The target was a DUF2251 domain-containing protein from Bacteroidota, possibly a single domain of it: MILDLEGTLTVGEDCAFKSMSPVSSFGVVFEDDTNTGYLYAIDNNPNLEMMILDAVHIYNVADVTDKQKPCSIKIAWTDDGQFASLLINNYCHAIFDFKNQLGYCRNAFPPPNGEWSDAGERIPLTDQLINELLS

The starting binder was this nanobody: QVQLQESGGGLVQPGGSLRLSCTASESSLIPIARGWYRQISGKERELVARIGLDGGYTDYSDSVKGRFTITRDNTKNTVYLQMNSLKRGDTAVYYCNALVLRGGGSYDIWGQGTQVTVSS

The site lay across the target's strands and the loops beside them. The nanobody's CDR1 met the stretch from D14 to K18, CDR2 reached K18 and the loop from N44 to P46, and CDR3 lay near V29, E31, Y40 and I52. Numbering runs sequentially along each chain, and all substitutions were in the binder. Every structure and outcome here came from a prediction model, and real binding may differ.

We began with L53I+D54E in CDR2. L53 rested on the target's K18 and made a backbone hydrogen bond to N44, while D54 formed a salt bridge with K18. The pair was predicted to be advantageous and was carried forward. I53 kept those contacts and added packing against the target's M20, I42 and N44. E54 kept the salt bridge, reached M20 and bonded to N44 through its backbone. Together, the branched isoleucine and longer acid probably covered this partly hydrophobic patch more fully.

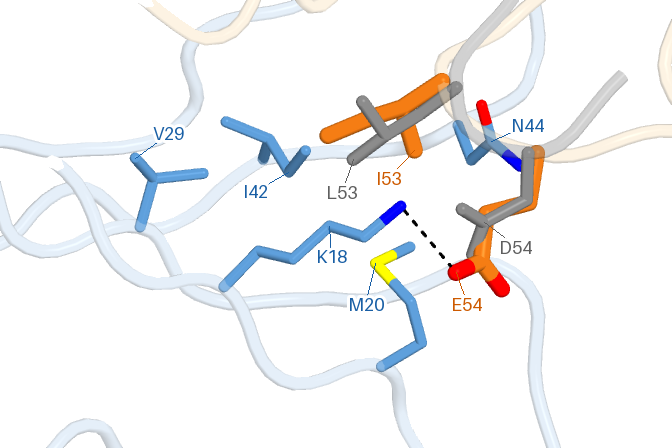
L53I+D54E near the target's K18, M20, I42 and N44, with old side chains gray, new ones orange and target residues blue. Only one of the repeated predictions is pictured each time, with dashes for its possible hydrogen bonds; the description keeps to bonds found in a majority of the models.

Round two combined I32L+L99E+G104Y. In CDR1, I32 touched the target's I42. In CDR3, L99 only grazed M51, and G104 made a backbone hydrogen bond to Y40. These substitutions were expected to enhance affinity, and all three were kept. L32 added the target's M51, while E99 lay against M50 and M51 and hydrogen-bonded to the backbone of M51 and I52. Y104 spread over the target's Y38, A55, V56, H57, F109 and P110. An aromatic ring suits such a largely nonpolar surface, although the three contributions could not be separated.

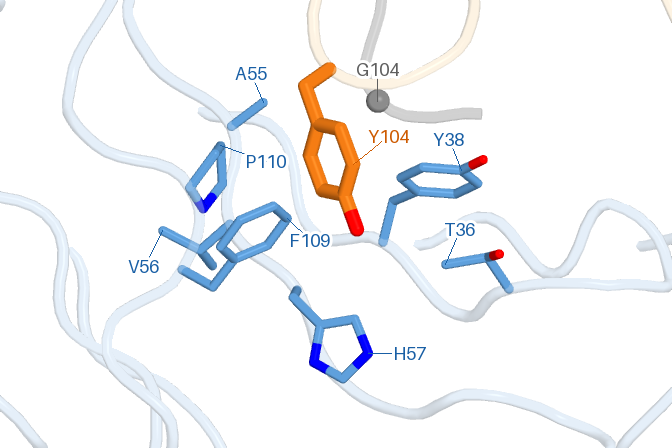
G104Y beside the target's Y38, A55, V56, H57, F109 and P110.

Next came E99F+R102V, both in CDR3. E99 held the target's backbone at M51 and I52, whereas R102 by now just brushed Y40. The prediction was a severely damaging change, so it was set aside. The variant could not be placed reliably on the target. Phenylalanine cannot make glutamate's side-chain hydrogen bonds, a plausible cause, though valine may also have altered the loop.

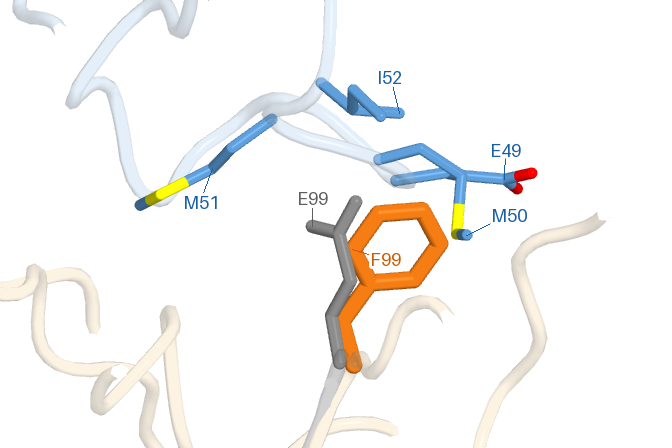
E99F near the target's M50, M51 and I52, with the variant laid onto the earlier pose.

Round four tried L101F+Y107Q in the same loop. L101 sat among the target's V29, Y40 and I52, and Y107 lightly touched M50. Affinity was expected to be greatly reduced. The binder shifted, with F101 contacting the target's Y40, I52 and A55 but missing V29, and Q107 finding no lasting partner. Binder R102 gained a salt bridge to the target's E31, but positions 32, 33 and 53 each lost packing. The ring may have been too bulky for the leucine's niche.

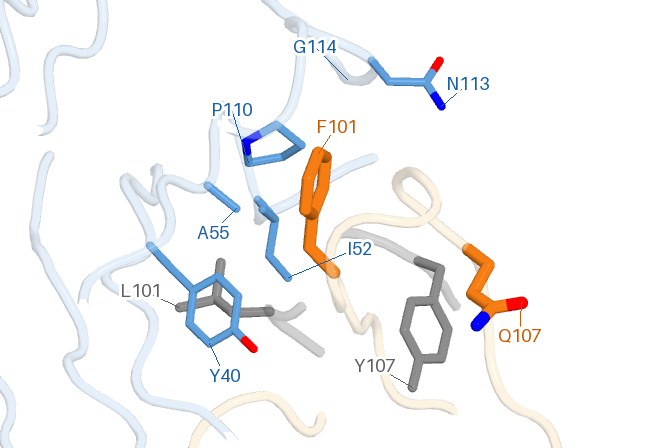
L101F+Y107Q with the target's Y40, I52 and A55, the old binder laid onto the new pose.

In round five, R34M+Y57E changed a CDR1 arginine that had no consistent target contact and a CDR2 tyrosine that leaned on the target's P46. This was predicted to be advantageous, and the variant became the best design so far. M34 likewise made no regular contact, and E57 still leaned on P46. The contacts did not explain the gain.

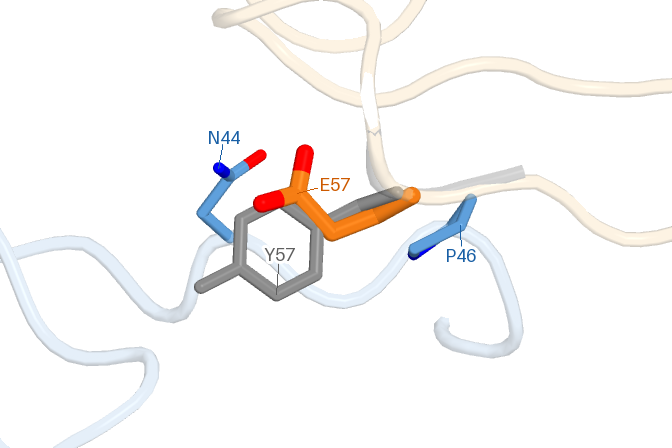
Y57E beside the target's N44 and P46.

We then had I30F+Y104G. I30, in CDR1, touched the target's A16 and E31, and Y104 covered the patch around Y38 and F109. The pair was expected to reduce affinity and was dropped. F30 contacted the target's A16, K18 and V29, while G104 offered only a backbone hydrogen bond to Y40. Uncovering the patch probably cost more than the phenylalanine could return.

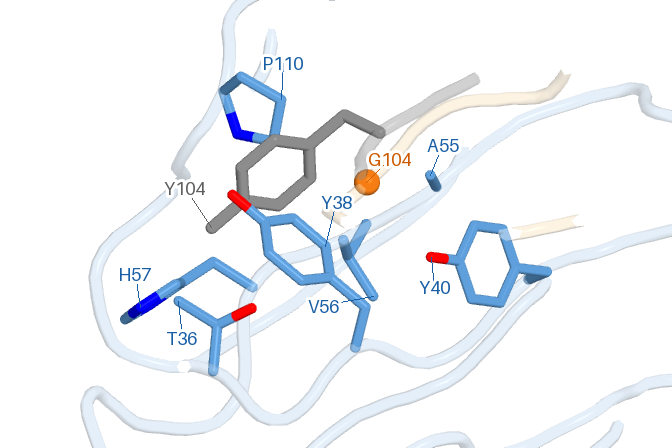
Y104G with the target's Y38, Y40, A55, V56, H57 and P110.

Round seven was L32M+D59R+Y104R. L32 lay against the target's I42 and M51, D59 in CDR2 against P46 and N47, and Y104 on its broad patch. The combination was predicted to be highly damaging. M32 traded M51 for V29, R59 added hydrogen bonds to N47, and R104 retained only Y38 and P110 from the patch, plus a backbone bond to Y40. Salt bridges appeared elsewhere, but binder E99 lost its bond to the target's I52, and G103 its bond to Y40. The added polar contacts apparently could not replace the lost fit.

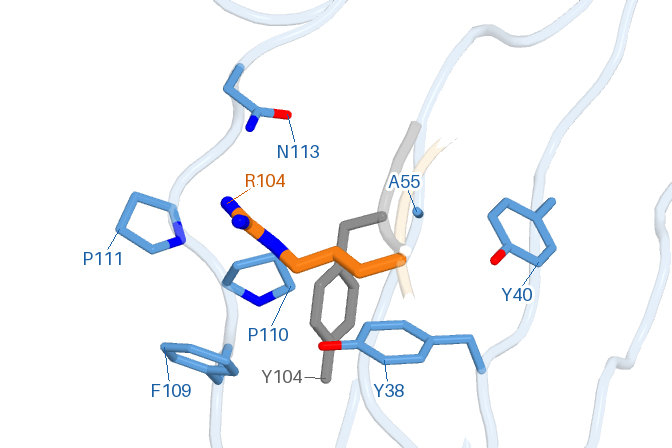
Y104R among the target's Y38, Y40, F109 and P110.

A33Y+G103D+Y104I followed. A33 in CDR1 touched the target's M51, G103 bonded through its backbone to Y40, and Y104 again lay across the Y38 patch. Here too, the expectation was a steep reduction in affinity. No dependable binding arrangement emerged. Enlarging two small residues may have crowded the interface, and isoleucine lacks tyrosine's flat face, but any of the three could have been responsible.

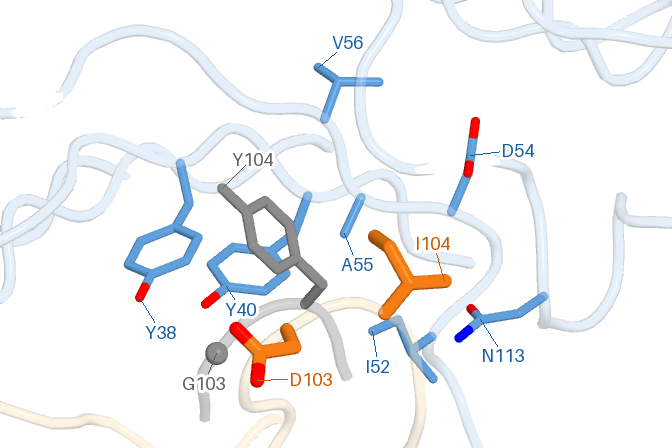
Y104I and G103D near the target's Y38, Y40, A55 and V56, with the variant laid onto the earlier pose.

Round nine brought L32I+E54S+Y104G. L32 contacted the target's I42 and M51. E54 rested on M20, its earlier salt bridge no longer evident, and Y104 spanned the surface from Y38 to P110. This set was predicted to be damaging. I32 kept the same partners, S54 only skimmed the target's K18, M20 and N44, and G104 had just the backbone bond to Y40. The missing ring was again a likely cause, perhaps compounded by the short serine.

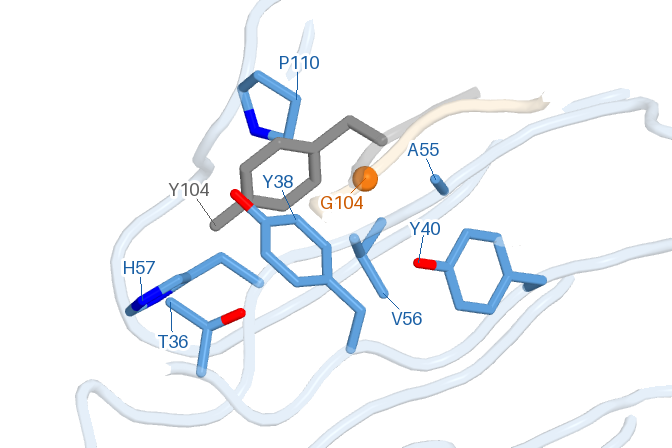
Y104G near the target's Y38, Y40, H57 and P110.

Round ten turned to CDR2 with R50E+D59N. R50 hydrogen-bonded to the target's backbone at P46 and L48, and D59 sat against P46 and N47. A large reduction in affinity was expected. The model could not settle on a complex. Arginine can donate hydrogen bonds to backbone carbonyls and glutamate cannot, so the grip on this loop may have gone, though D59N was not tested alone.

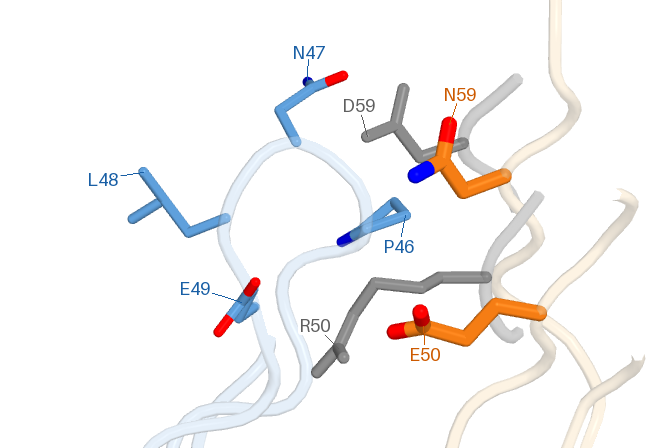
R50E+D59N beside the target's P46, N47, L48 and E49.

A33V+G52S+S106T slightly enlarged one residue in each CDR. A33 touched the target's M51, G52 grazed N44, P46 and M51, and S106 rested on I52. Together they were predicted to be very damaging. The binder's position became uncertain, which suggested that at least one of these sites had little spare room.

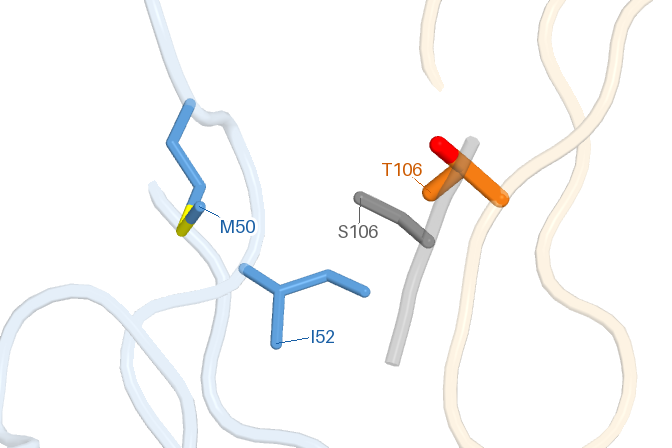
S106T next to the target's M50 and I52.

In round twelve, R50Y+Y107Q replaced the arginine bonded to the target's P46 and L48 and the tyrosine that brushed M50. The pair was expected to reduce affinity sharply. No trustworthy complex resulted. Tyrosine probably could not reproduce arginine's bonds, but Y107Q had also been present in round four and remained a suspect.

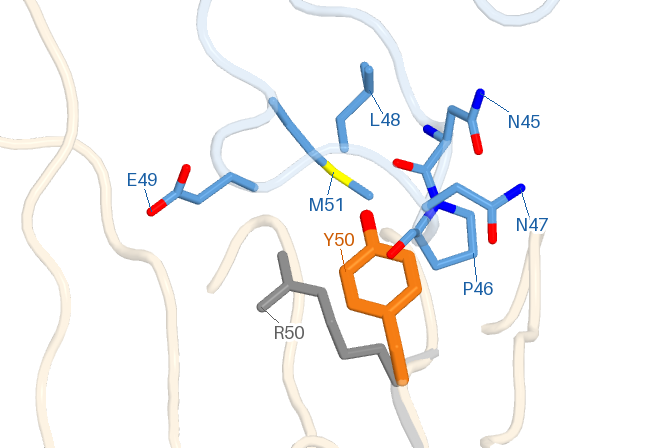
R50Y near the target's P46, N47, L48 and E49, with the variant laid onto the earlier pose.

Then came T58M+S106F. T58, in CDR2, made only glancing contact with the target's P46, and S106 lay against I52. These substitutions were predicted to be strongly damaging. The model found no convincing placement. As in round eleven, position 106 had grown, so crowding against the target's I52 was one possible reading.

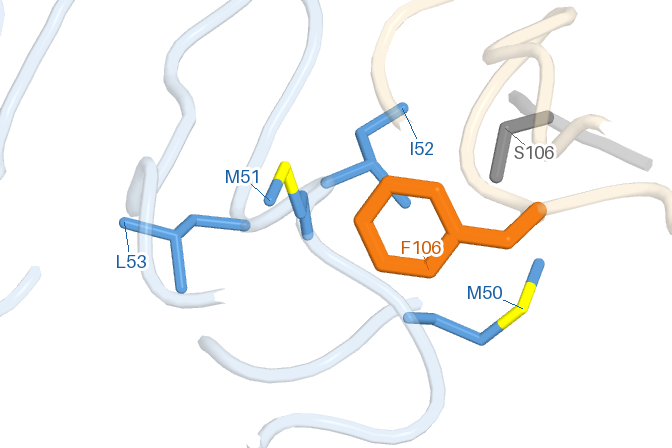
S106F near the target's M50, M51, I52 and L53, with the variant laid onto the earlier pose.

Round fourteen restored two starting residues with E54D+Y104G. E54 had been touching the target's M20, and Y104 the Y38 patch. Reduced affinity was the expected result. D54 recovered the salt bridge to the target's K18, while G104 again made only the backbone bond to Y40. Three variants containing Y104G had now fallen behind with different companions, which pointed to the tyrosine without isolating it.

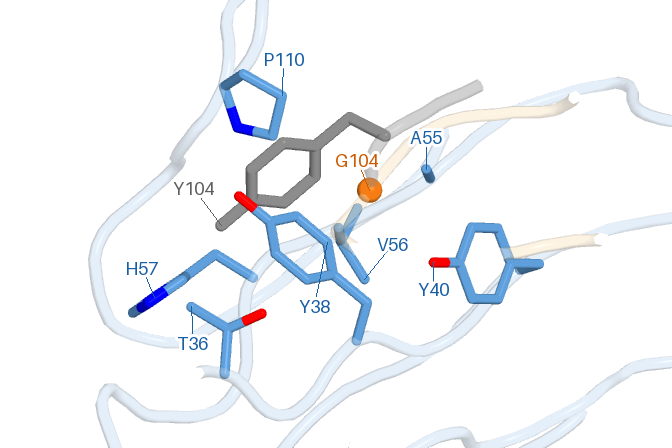
Y104G alongside the target's Y38, Y40, A55 and V56.

With R50V+G103W+Y107I, the residues replaced were R50, bonded to the target's P46 and L48, G103, bonded to Y40, and Y107, faintly touching M50. The trio was predicted to be severely damaging. Its orientation on the target was left unresolved. Valine cannot supply arginine's hydrogen bonds, and tryptophan may not have fitted where glycine approached Y40.

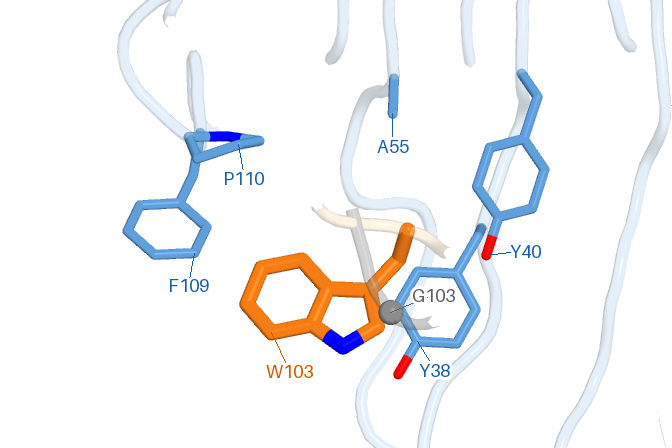
G103W near the target's Y38, Y40, A55, F109 and P110, with the variant laid onto the earlier pose.

Round sixteen paired G52S+E99L. G52 lay lightly against the target's N44, P46 and M51, while E99 touched M50 and M51 and bonded to the backbone of M51 and I52. Affinity was expected to be much reduced. Once more there was no reliable complex. Leucine gave up those hydrogen bonds, yet the starting design had formed a modelled interface with L99, so G52S, shared with round eleven, may have mattered too.

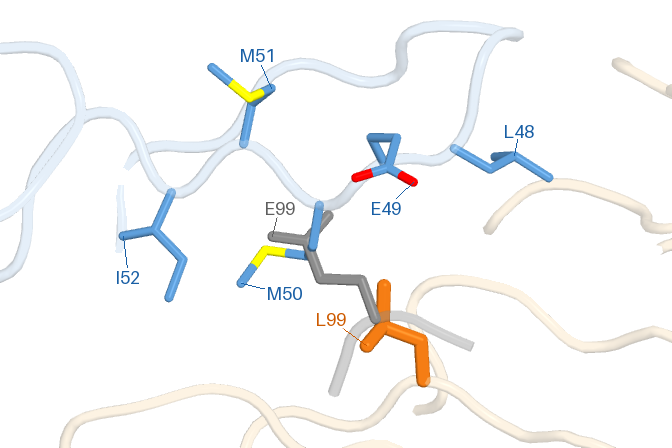
E99L beside the target's M50, M51 and I52.

The best design overall was therefore the one from round five, carrying I32L+R34M+L53I+D54E+Y57E+L99E+G104Y. It was predicted to be far better than the start, with a confidently modelled interface.

Its sequence was: QVQLQESGGGLVQPGGSLRLSCTASESSLIPLAMGWYRQISGKERELVARIGIEGGETDYSDSVKGRFTITRDNTKNTVYLQMNSLKRGDTAVYYCNAEVLRGYGSYDIWGQGTQVTVSS

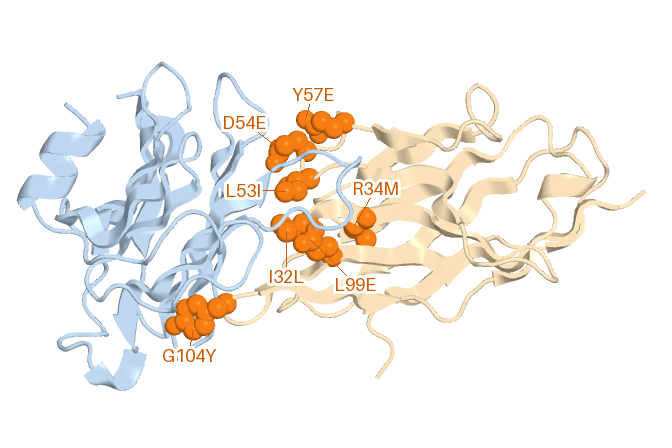
The whole final complex, with the target pale blue, the binder pale orange and the side chains that differ from the start as orange spheres.

So what did this target want? Because substitutions always came in groups, the preferences were inferred. The predictions favored tyrosine at binder position 104, covering the target's surface around Y38 and F109, and aliphatic side chains at 30, 32, 53 and 101, especially against the target's V29, I42, M51 and I52. They favored arginine at 50 and glutamate at 99 to hydrogen-bond with the target's loop backbone, with E54, E57 and D59 lying along its M20, P46 and N47. They argued against enlarging the binder's small A33, G52, G103 and S106, putting a ring at 101, replacing R50, E99 or Y107, or giving up the aromatic cover at 104, even when salt bridges appeared elsewhere.